# Editing a nanobody against ATP synthase subunit delta

The surface this nanobody covers on ATP synthase subunit delta, from Candidatus Kuenenbacteria, is mostly helical. Leucines and other nonpolar side chains lie among charged glutamates, aspartates and lysines. The binder meets them with its three complementarity-determining region (CDR) loops and part of its framework.

Target sequence: MNKYEQIKILAAALYGAARDKKQAELEKVVDNFGLHLKGKKLMSLLPEILNELERIYFEDKNIAAVQVISKNKLNDEQLAEIIRLVQNKSGKSARLRQCQDDELIGGTIVRYEDKLLDLSIKNQLTSLKKQLANY

Starting nanobody: QVQLQESGGGLVQAGGSLRLSCAASGRTSGILLMGWFRQAPGTEREFVAAISWSSGTTYYADSVKGRFTISIDKAKNTVYLQMNSLKPEDTAVYYCAALYLFLGYVLGAYWGQGTQVTVSS

The predicted pose of the binder on its target:
């Protein structure tokens, strides 16, 4: 069994065991999982298991993970417009993470679900606002 | 959202000590486990230590057992890593991570930005 398959199995098992549990029950599930990893000497896989849990959850709940990369931090109105754009285009709820990249010449890059939107010119943001206003 | 901020990194001579802190802010109810991971240039990210939020059970990589101690302060939503007897091989960016659940449906991981630890010989 390769490392990638092992990570998927462990993450799916944790996700399934944790589903619909109350806090006290969930604490026990997590403790048991930690002891299992320790006993099997698999603690080194924990970072990748946690990342796989997020992927499983987003797939299960039909959530689009959105990464916004810009030279300058965007304000709340700009972020809300990006969220609405992605939700309209994907038909999914969106969860946004903002990253600054000082090496960008300018503008904003939006990545979601293997798609990339380049909003690098002010006119593109203006066009986006007009497009959203028609809903 | 939960945000994690690491602090306490720096430059230290071999044999020395550092204490790292990771403070969780935002919606912090539902933290289940917190841990420390590290990555040196040209290597994969490596597990260092973790602690169960409720039970206090600790987990350590073999390479740090006996030298590093993980602990928590629940009142401050903070995890600590006491690093003693530091070696040049401990040089890395140290990342904090949390396993976190919103009530009823979100089991996910949150990562900090990292803090540099440099151990000179």
């Amino acid at each position: 069994m390769n490392k990638y398959e092992q990570i998927k199995i462990l993450a799916a098992a944790l996700y399934g065991a944790a589903r619909d549990k109350k806090q006290a029950e969930l604490e026990k599930v997590v403790d048991n999982f930690g002891l299992h990893l320790k006993g099997k000497k698999l603690m080194s896989l924990l970072p990748e298991i946690l990342n796989e849990l997020e992927r499983i959850y987003f797939e299960d709940k039909n959530i689009a993970a959105v990464q916004v990369i810009s030279k300058n931090k965007l304000n709340d109105e700009q972020l809300a417009e990006i969220i609405r754009l992605v939700q309209n285009k994907s038909g999914k709820s969106a969860r946004l993470r903002q990253c600054q990249d000082d090496e960008l010449i300018g503008g904003t890059i939006v990545r979601y679900e293997d798609k990339l939107l380049d909003l690098s010119i002010k006119n593109q943001l203006t066009s986006l606002k007009k497009q959203l206003a028609n809903y | 959202q939960v945000q994690l901020q690491e602090s306490g990194g720096g430059l230290v001579q071999a044999g020395g000590s550092l204490r790292l802190s990771c403070a969780a802010s935002g919606r912090t109810s539902g933290i289940l486990l917190m841990g420390w991971f590290r990555q040196a240039p040209g290597t994969e990210r490596e597990f260092v230590a973790a602690i169960s939020w409720s039970s206090g059970t600790t987990y350590y990589a073999d390479s740090v057992k006996g030298r590093f101690t993980i602990s928590i302060d629940k009142a401050k939503n903070t995890v600590y890593l006491q690093m003693n007897s530091l070696k040049p091989e401990d040089t890395a960016v140290y990342y904090c991570a949390a396993l976190y659940l919103f009530l009823g449906y979100v089991l996910g991981a949150y990562w900090g930005q990292g803090t540099q630890v440099t151990v000179s010989s």

Every structure and binding outcome here is a computed prediction, with nothing measured experimentally. Each mutant is built on the baseline, the best design so far, and compared with it. Numbering runs sequentially along each chain and follows no antibody scheme.

## S52T and L107I

In the starting binder, CDR2 Ser52 hydrogen bonds to target Asp31, and CDR3 Leu107 rests against target Leu14, Ala18 and Leu53. Given S52T and L107I, the binder is predicted to bind better, and both edits enter the baseline.

Thr52 only grazes target Asp31, as Ile107 does target Leu53. Binder Ser54 gains a hydrogen bond to target Glu27 and binder Leu99 reaches target Leu14, while binder Tyr110 leaves target Arg95. The beta-branched side chains may help by repositioning their neighbors, though neither can be credited alone.

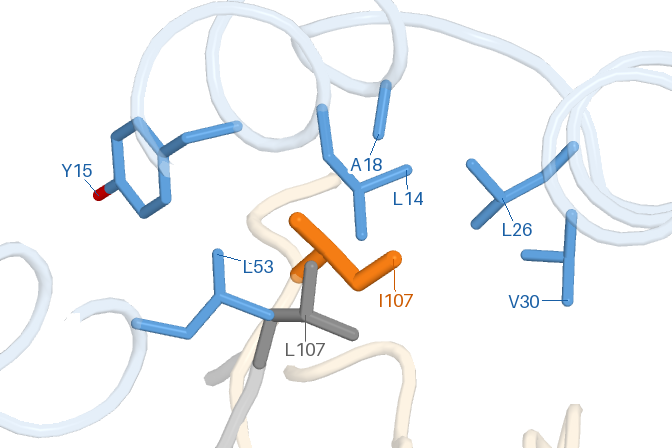
L107I, with the old side chain gray, the new one orange, and target residues including Leu14, Ala18 and Leu53 blue. These views use one predicted model apiece and draw its polar contacts as dashes; the description keeps to bonds found in a majority of the models.

## G30F and Y59V

CDR1 Gly30 has no consistent target contact. CDR2 Tyr59 lies against target Gly34, Lys38 and Met43 and hydrogen bonds to the backbone of target Leu35. If G30F and Y59V are made, binding is expected to be far worse, so the baseline stays.

The mutant cannot be placed reliably on the target. Valine may be too short to replace the ring, but the added phenylalanine could also interfere.

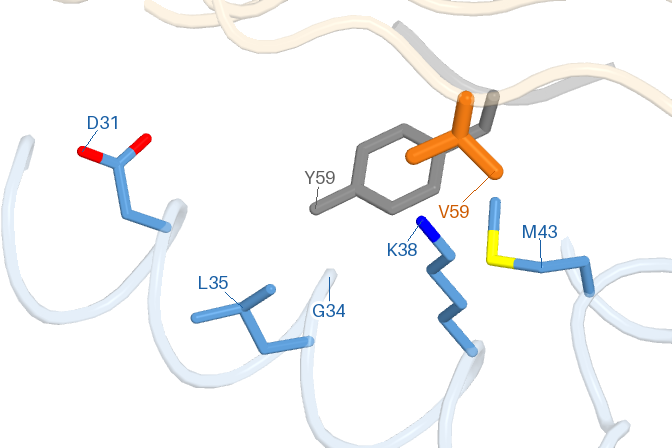
Y59V beside target Gly34, Leu35, Lys38 and Met43.

## L33P

CDR1 Leu33 makes a nonpolar contact with target Val30. Set against the baseline, the L33P mutant has far worse predicted binding and is dropped.

No dependable bound arrangement emerges. Proline shortens the side chain, removes a backbone NH and restricts the backbone, so it may disturb both the contact and the loop.

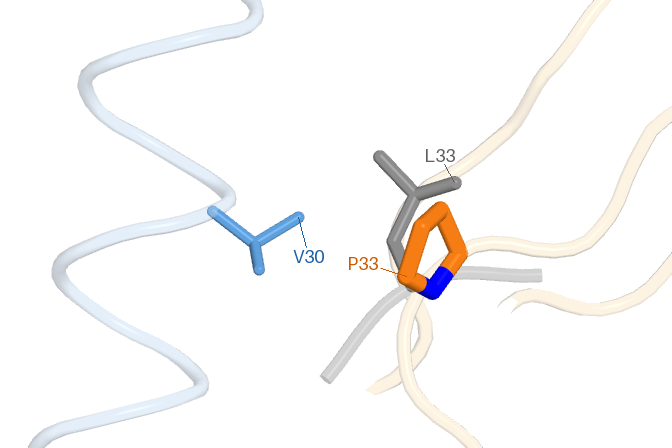
L33P beside target Val30.

## S54R and Y105L

CDR2 Ser54 touches and hydrogen bonds to target Glu27, while CDR3 Tyr105 skims target Arg19. After S54R and Y105L, the binder is predicted to bind more loosely, and neither edit is kept.

Arg54 forms a salt bridge with target Glu27, Leu105 makes a backbone-to-backbone hydrogen bond with target Asp20, and binder Val106 meets target Lys61. However, binder Leu99 loses target Leu14 and Val30. Polar bonds compete with water and may not repay that lost nonpolar contact.

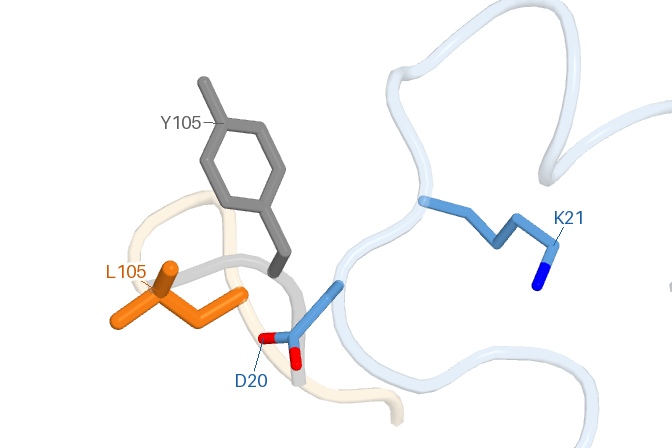
Y105L near target Asp20 and Lys21.

## L32P and S54G

CDR1 Leu32 leans on target Val30, and binder Ser54 bonds to target Glu27. If the binder is given L32P and S54G, it is expected to bind far worse. The baseline is unchanged.

The modelled placement is too uncertain to read contacts from. Proline may distort CDR1, and glycine removes a hydrogen-bonding hydroxyl, so either could be responsible.

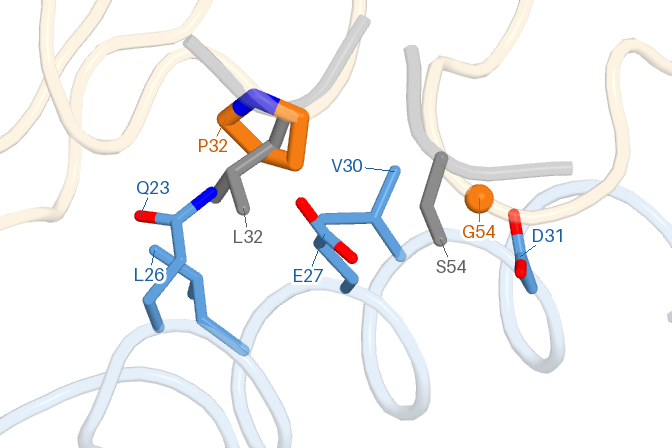
L32P and S54G near target Leu26, Glu27 and Val30.

## Y59G and I107V

Binder Tyr59 covers the target patch around Gly34, Lys38 and Met43, while binder Ile107 just reaches target Leu53. With Y59G and I107V made, predicted binding is worse, and the pair is discarded.

Gly59 retains only a faint contact with target Lys38, while Val107 settles against target Leu53. Binder Thr52 and Thr58 gain contacts, but binder Leu99 loses target Leu14 and binder Phe102 loses target Tyr57. Removing the broad tyrosine ring is a plausible cause, though it is not isolated here.

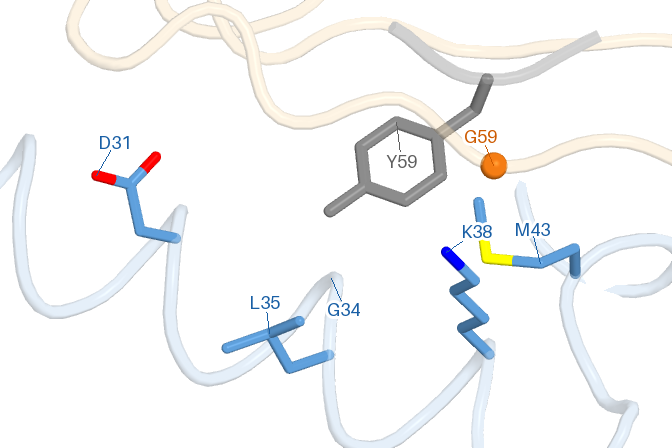
Y59G beside target Gly34, Leu35, Lys38 and Met43.

## F102P

CDR3 Phe102 sits against target Tyr57. Compared with the baseline, the F102P mutant is computed to bind better, and it becomes the new baseline.

Pro102 only brushes that tyrosine. Binder Val106 now meets target Lys61 and binder Ile107 closes on target Leu53, although binder Leu99 loses target Leu14. In this sequence, proline may favor a loop shape that seats other CDR3 residues.

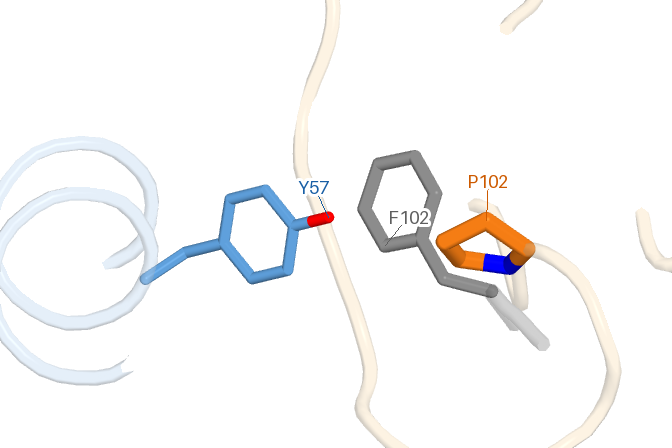
F102P beside target Tyr57.

## T52M and L99T

In this baseline, binder Thr52 hydrogen bonds to target Asp31, and CDR3 Leu99 contacts target Leu50. After T52M and L99T, the binder is expected to bind far more loosely, so both are set aside.

The prediction gives no trustworthy placement. Threonine is smaller and more polar than leucine and may suit the nonpolar surface poorly, while the long methionine could crowd CDR2.

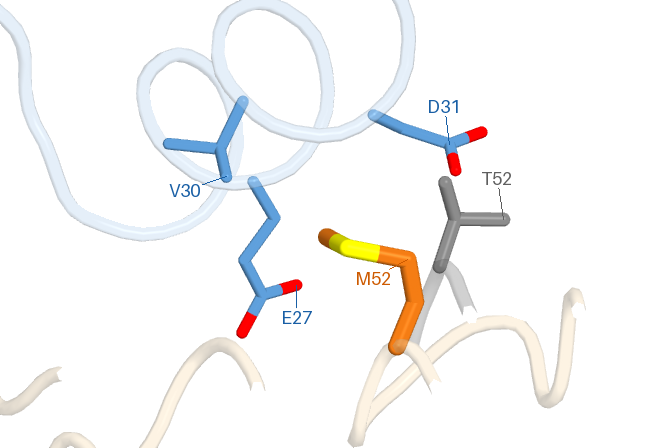
T52M near target Glu27, Val30 and Asp31.

## I107S

Binder Ile107 now nestles among target Leu14, Tyr15, Ala18 and Leu53. Given I107S, the binder is predicted to bind worse, and isoleucine stays.

Ser107 merely grazes target Glu54, and the binder shifts. Its Leu101 gains target Leu14 and Val30, but its Glu44 loses a salt bridge to target Lys3, and its Tyr105 and Val106 also lose contacts. This hydrophobic patch appears to need a nonpolar side chain to hold CDR3 in position.

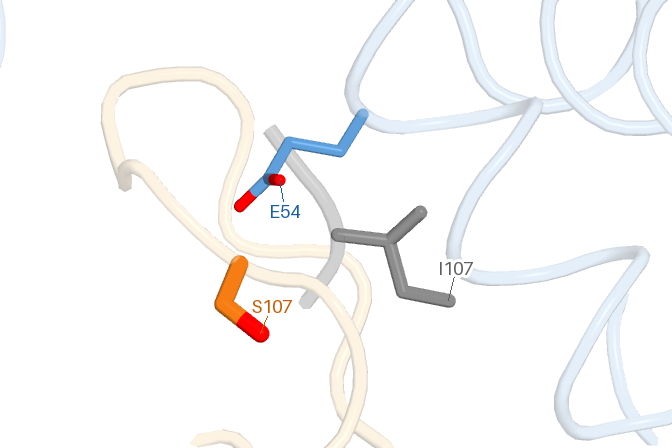
I107S near target Glu54, with the old binder laid onto the new pose.

## T52P and V106G

Binder Thr52 bonds to target Asp31, and CDR3 Val106 contacts target Tyr15, Arg19, Tyr57 and Lys61. If T52P and V106G are made, the binder is expected to bind better. Both join the baseline.

Pro52 has only slight contact with target Asp31, as does Gly106 with target Leu26. Binder Tyr105 trades a backbone hydrogen bond with target Asp20 for contact with target Lys61. These contacts do not explain the gain, which may come from altered loop shapes.

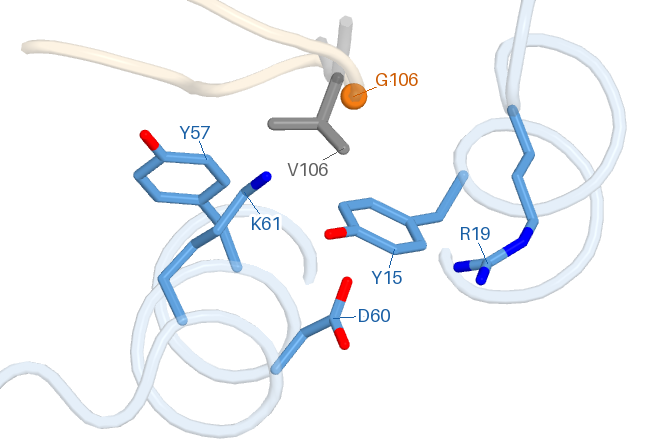
V106G near target Tyr15, Arg19, Tyr57 and Lys61.

## G30S

Binder Gly30 lies just within reach of target Gln23. Against the baseline, the G30S mutant's predicted binding is about equivalent, and glycine is retained.

Ser30 touches that glutamine just as lightly, while the backbone of binder Ser29 gains a hydrogen bond to it. Such a peripheral bond probably offers little over bonding to water.

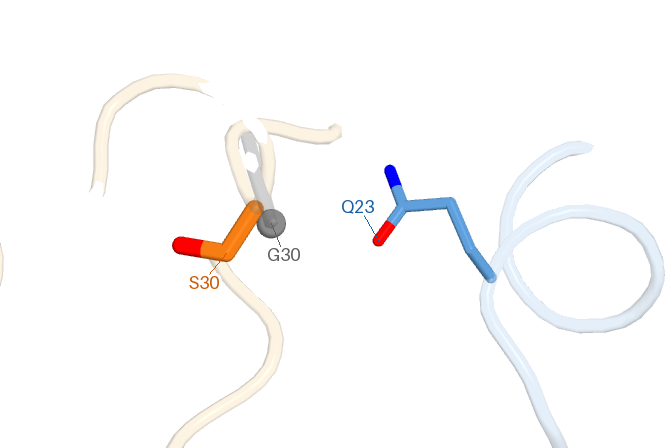
G30S beside target Gln23.

## Y59F

Binder Tyr59 combines ring contacts with a hydrogen bond to the backbone of target Leu35. After Y59F, the binder is predicted to bind much as before, and the baseline keeps tyrosine.

Phe59 lacks the hydrogen bond but lies against target Gly34, Leu35, Lys38 and Met43. Since only the hydroxyl is removed, the ring appears to be the useful part.

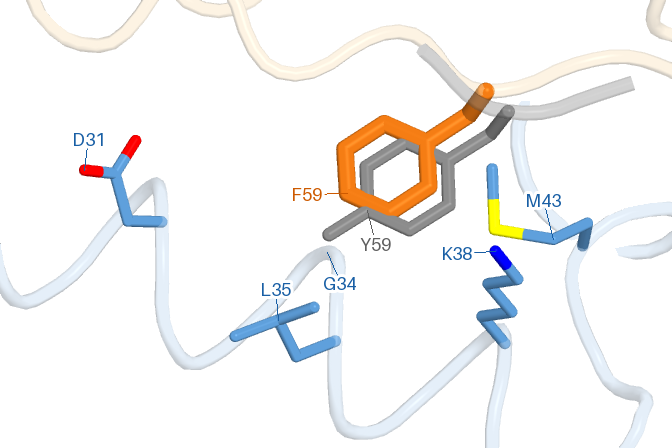
Y59F beside target Gly34, Leu35, Lys38 and Met43.

## Y59D

The ring of binder Tyr59 spans target Gly34, Lys38 and Met43. Given Y59D, the binder is expected to bind far worse, so the edit is rejected.

Asp59 forms a salt bridge with target Lys38 but abandons the rest of the patch. Binder Phe47 also loses target Pro47, and binder Ile107 loses target Leu14. A complementary charge seems a poor substitute for a broad aromatic surface.

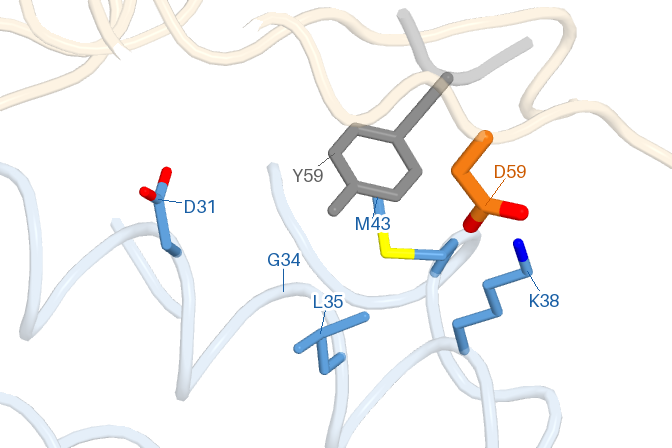
Y59D beside target Gly34, Leu35, Lys38 and Met43.

## S55P and L99F

CDR2 Ser55 hydrogen bonds to target Asp31, and binder Leu99 contacts target Val30 and Leu50. If S55P and L99F are made, modelled binding is far worse. Neither is carried forward.

The binder adopts a different pose, with Pro55 making no lasting contact and Phe99 against target Leu46, Pro47 and Leu50. The larger ring may not fit leucine's space, and the lost serine bond may also matter.

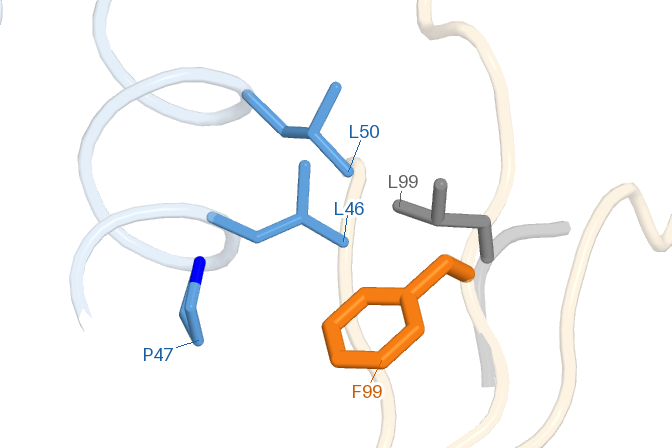
L99F near target Leu46, Pro47 and Leu50, with the old binder laid onto the new pose.

## G108L

CDR3 Gly108 makes marginal contact with target Leu53. The G108L mutant is computed to bind about as well as the baseline and is not adopted.

Leu108 reaches target Glu54 and Tyr57, and the backbone of binder Ile31 bonds to target Gln23, but binder Leu99 loses target Leu50. The gains and the loss may cancel.

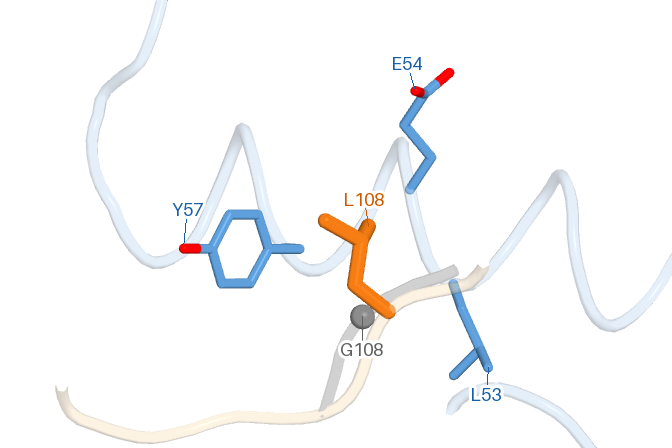
G108L near target Leu53, Glu54 and Tyr57.

## G30Y and P52I

Binder Gly30 and Pro52 lightly touch target Gln23 and Asp31, respectively. After G30Y and P52I, the binder is expected to bind roughly as before, leaving the baseline in place.

Tyr30 lies along target Gln23 and Glu27, hydrogen bonding to the latter, and Ile52 meets target Val30. Meanwhile binder Ser54 loses its bond to target Glu27, and binder Leu99 loses target Val30. The new residues seem largely to take over existing partners.

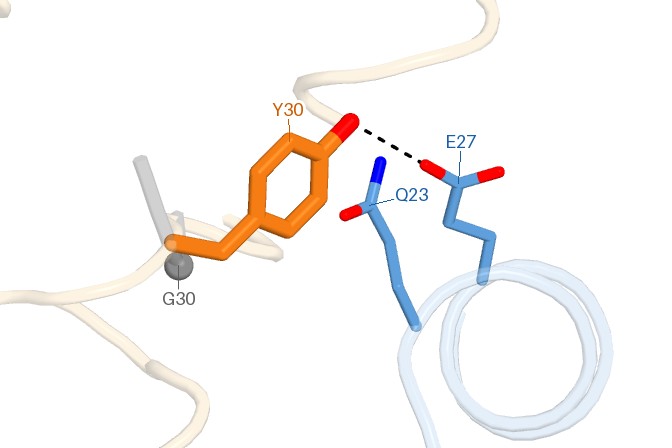
G30Y beside target Gln23 and Glu27.

## P102F

Binder Pro102 now rests on target Tyr57. Given P102F, which restores the starting residue, the binder is predicted to bind about the same. Proline stays.

Phe102 contacts the same tyrosine. Binder Leu99 gains target Leu14, while binder Leu32 loses target Glu27 and binder Ile107 loses target Leu53. Proline's earlier advantage may depend on context, since binder positions 52 and 106 have changed in between.

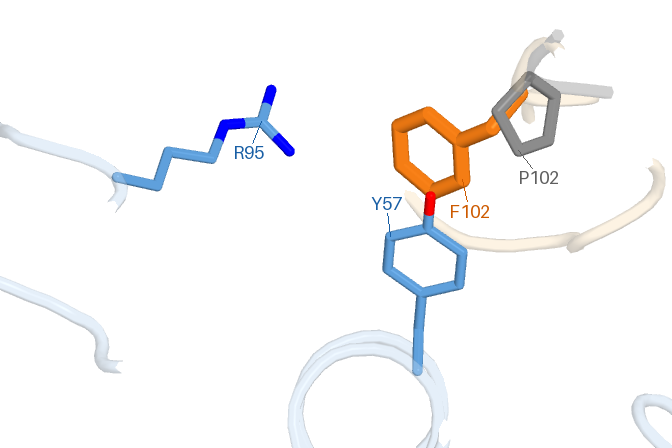
P102F with target Tyr57 and Arg95.

## L99F and Y110F

Binder Leu99 bridges target Val30 and Leu50, and CDR3 Tyr110 skims target Arg95. If L99F and Y110F are made, the binder is expected to bind far worse, and the baseline stands.

Phe99 again meets target Leu46, Pro47 and Leu50, while Phe110 has no stable partner. The binder shifts and, despite gains elsewhere, its Leu32 loses target Leu26 and Glu27 and its Phe37 loses target Leu46. Both mutants containing L99F move the binder, which casts suspicion on that edit without isolating it.

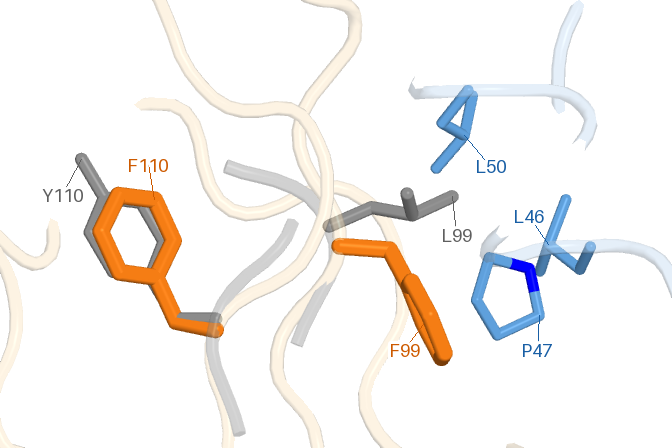
L99F and Y110F with target Leu46, Pro47 and Leu50, the old binder laid onto the new pose.

## The final design

The best design carries S52P, F102P, V106G and L107I relative to the start. It is predicted to bind far better than the starting nanobody, with moderate confidence in the modelled interface.

Final nanobody: QVQLQESGGGLVQAGGSLRLSCAASGRTSGILLMGWFRQAPGTEREFVAAIPWSSGTTYYADSVKGRFTISIDKAKNTVYLQMNSLKPEDTAVYYCAALYLPLGYGIGAYWGQGTQVTVSS

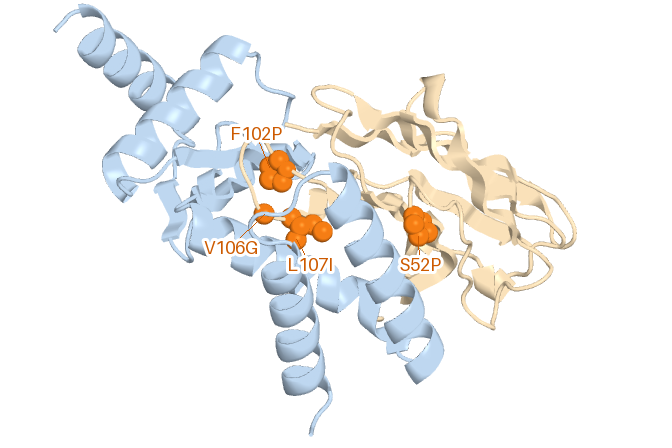
The final complex, with the target pale blue, the binder pale orange and side chains that differ from the start as orange spheres.

## What this target wants from a binder

The predictions favor broad nonpolar coverage. The clearest evidence supports an aromatic ring, tyrosine or phenylalanine, at binder position 59 over target Gly34, Lys38 and Met43. They also favor a hydrophobic side chain such as isoleucine at binder position 107, against target Leu14, Tyr15, Ala18 and Leu53.

The favored design keeps binder Leu32, Leu33 and Leu99 around target Val30, with binder Ser54 and Ser55 hydrogen bonding to target Glu27 and Asp31. Of these, only Leu33 is edited alone. Framework Phe37, Phe47 and Trp111 cover the target's Leu46, Pro47 and Leu50 region, and framework Glu44 pairs with target Lys3, though no edit tests them.

Proline at binder positions 52 and 102 and glycine at 106 suit the predictions, perhaps through loop shape, although neither proline appears essential. The predictions disfavor proline at binder position 33, aspartate at 59 and serine at 107. Paired edits also caution against proline at 32 or 55, small residues at 59, and threonine or phenylalanine at 99. Extra contacts from binder positions 30 and 108 bring no clear predicted benefit, and new salt bridges do not appear to compensate for lost nonpolar packing.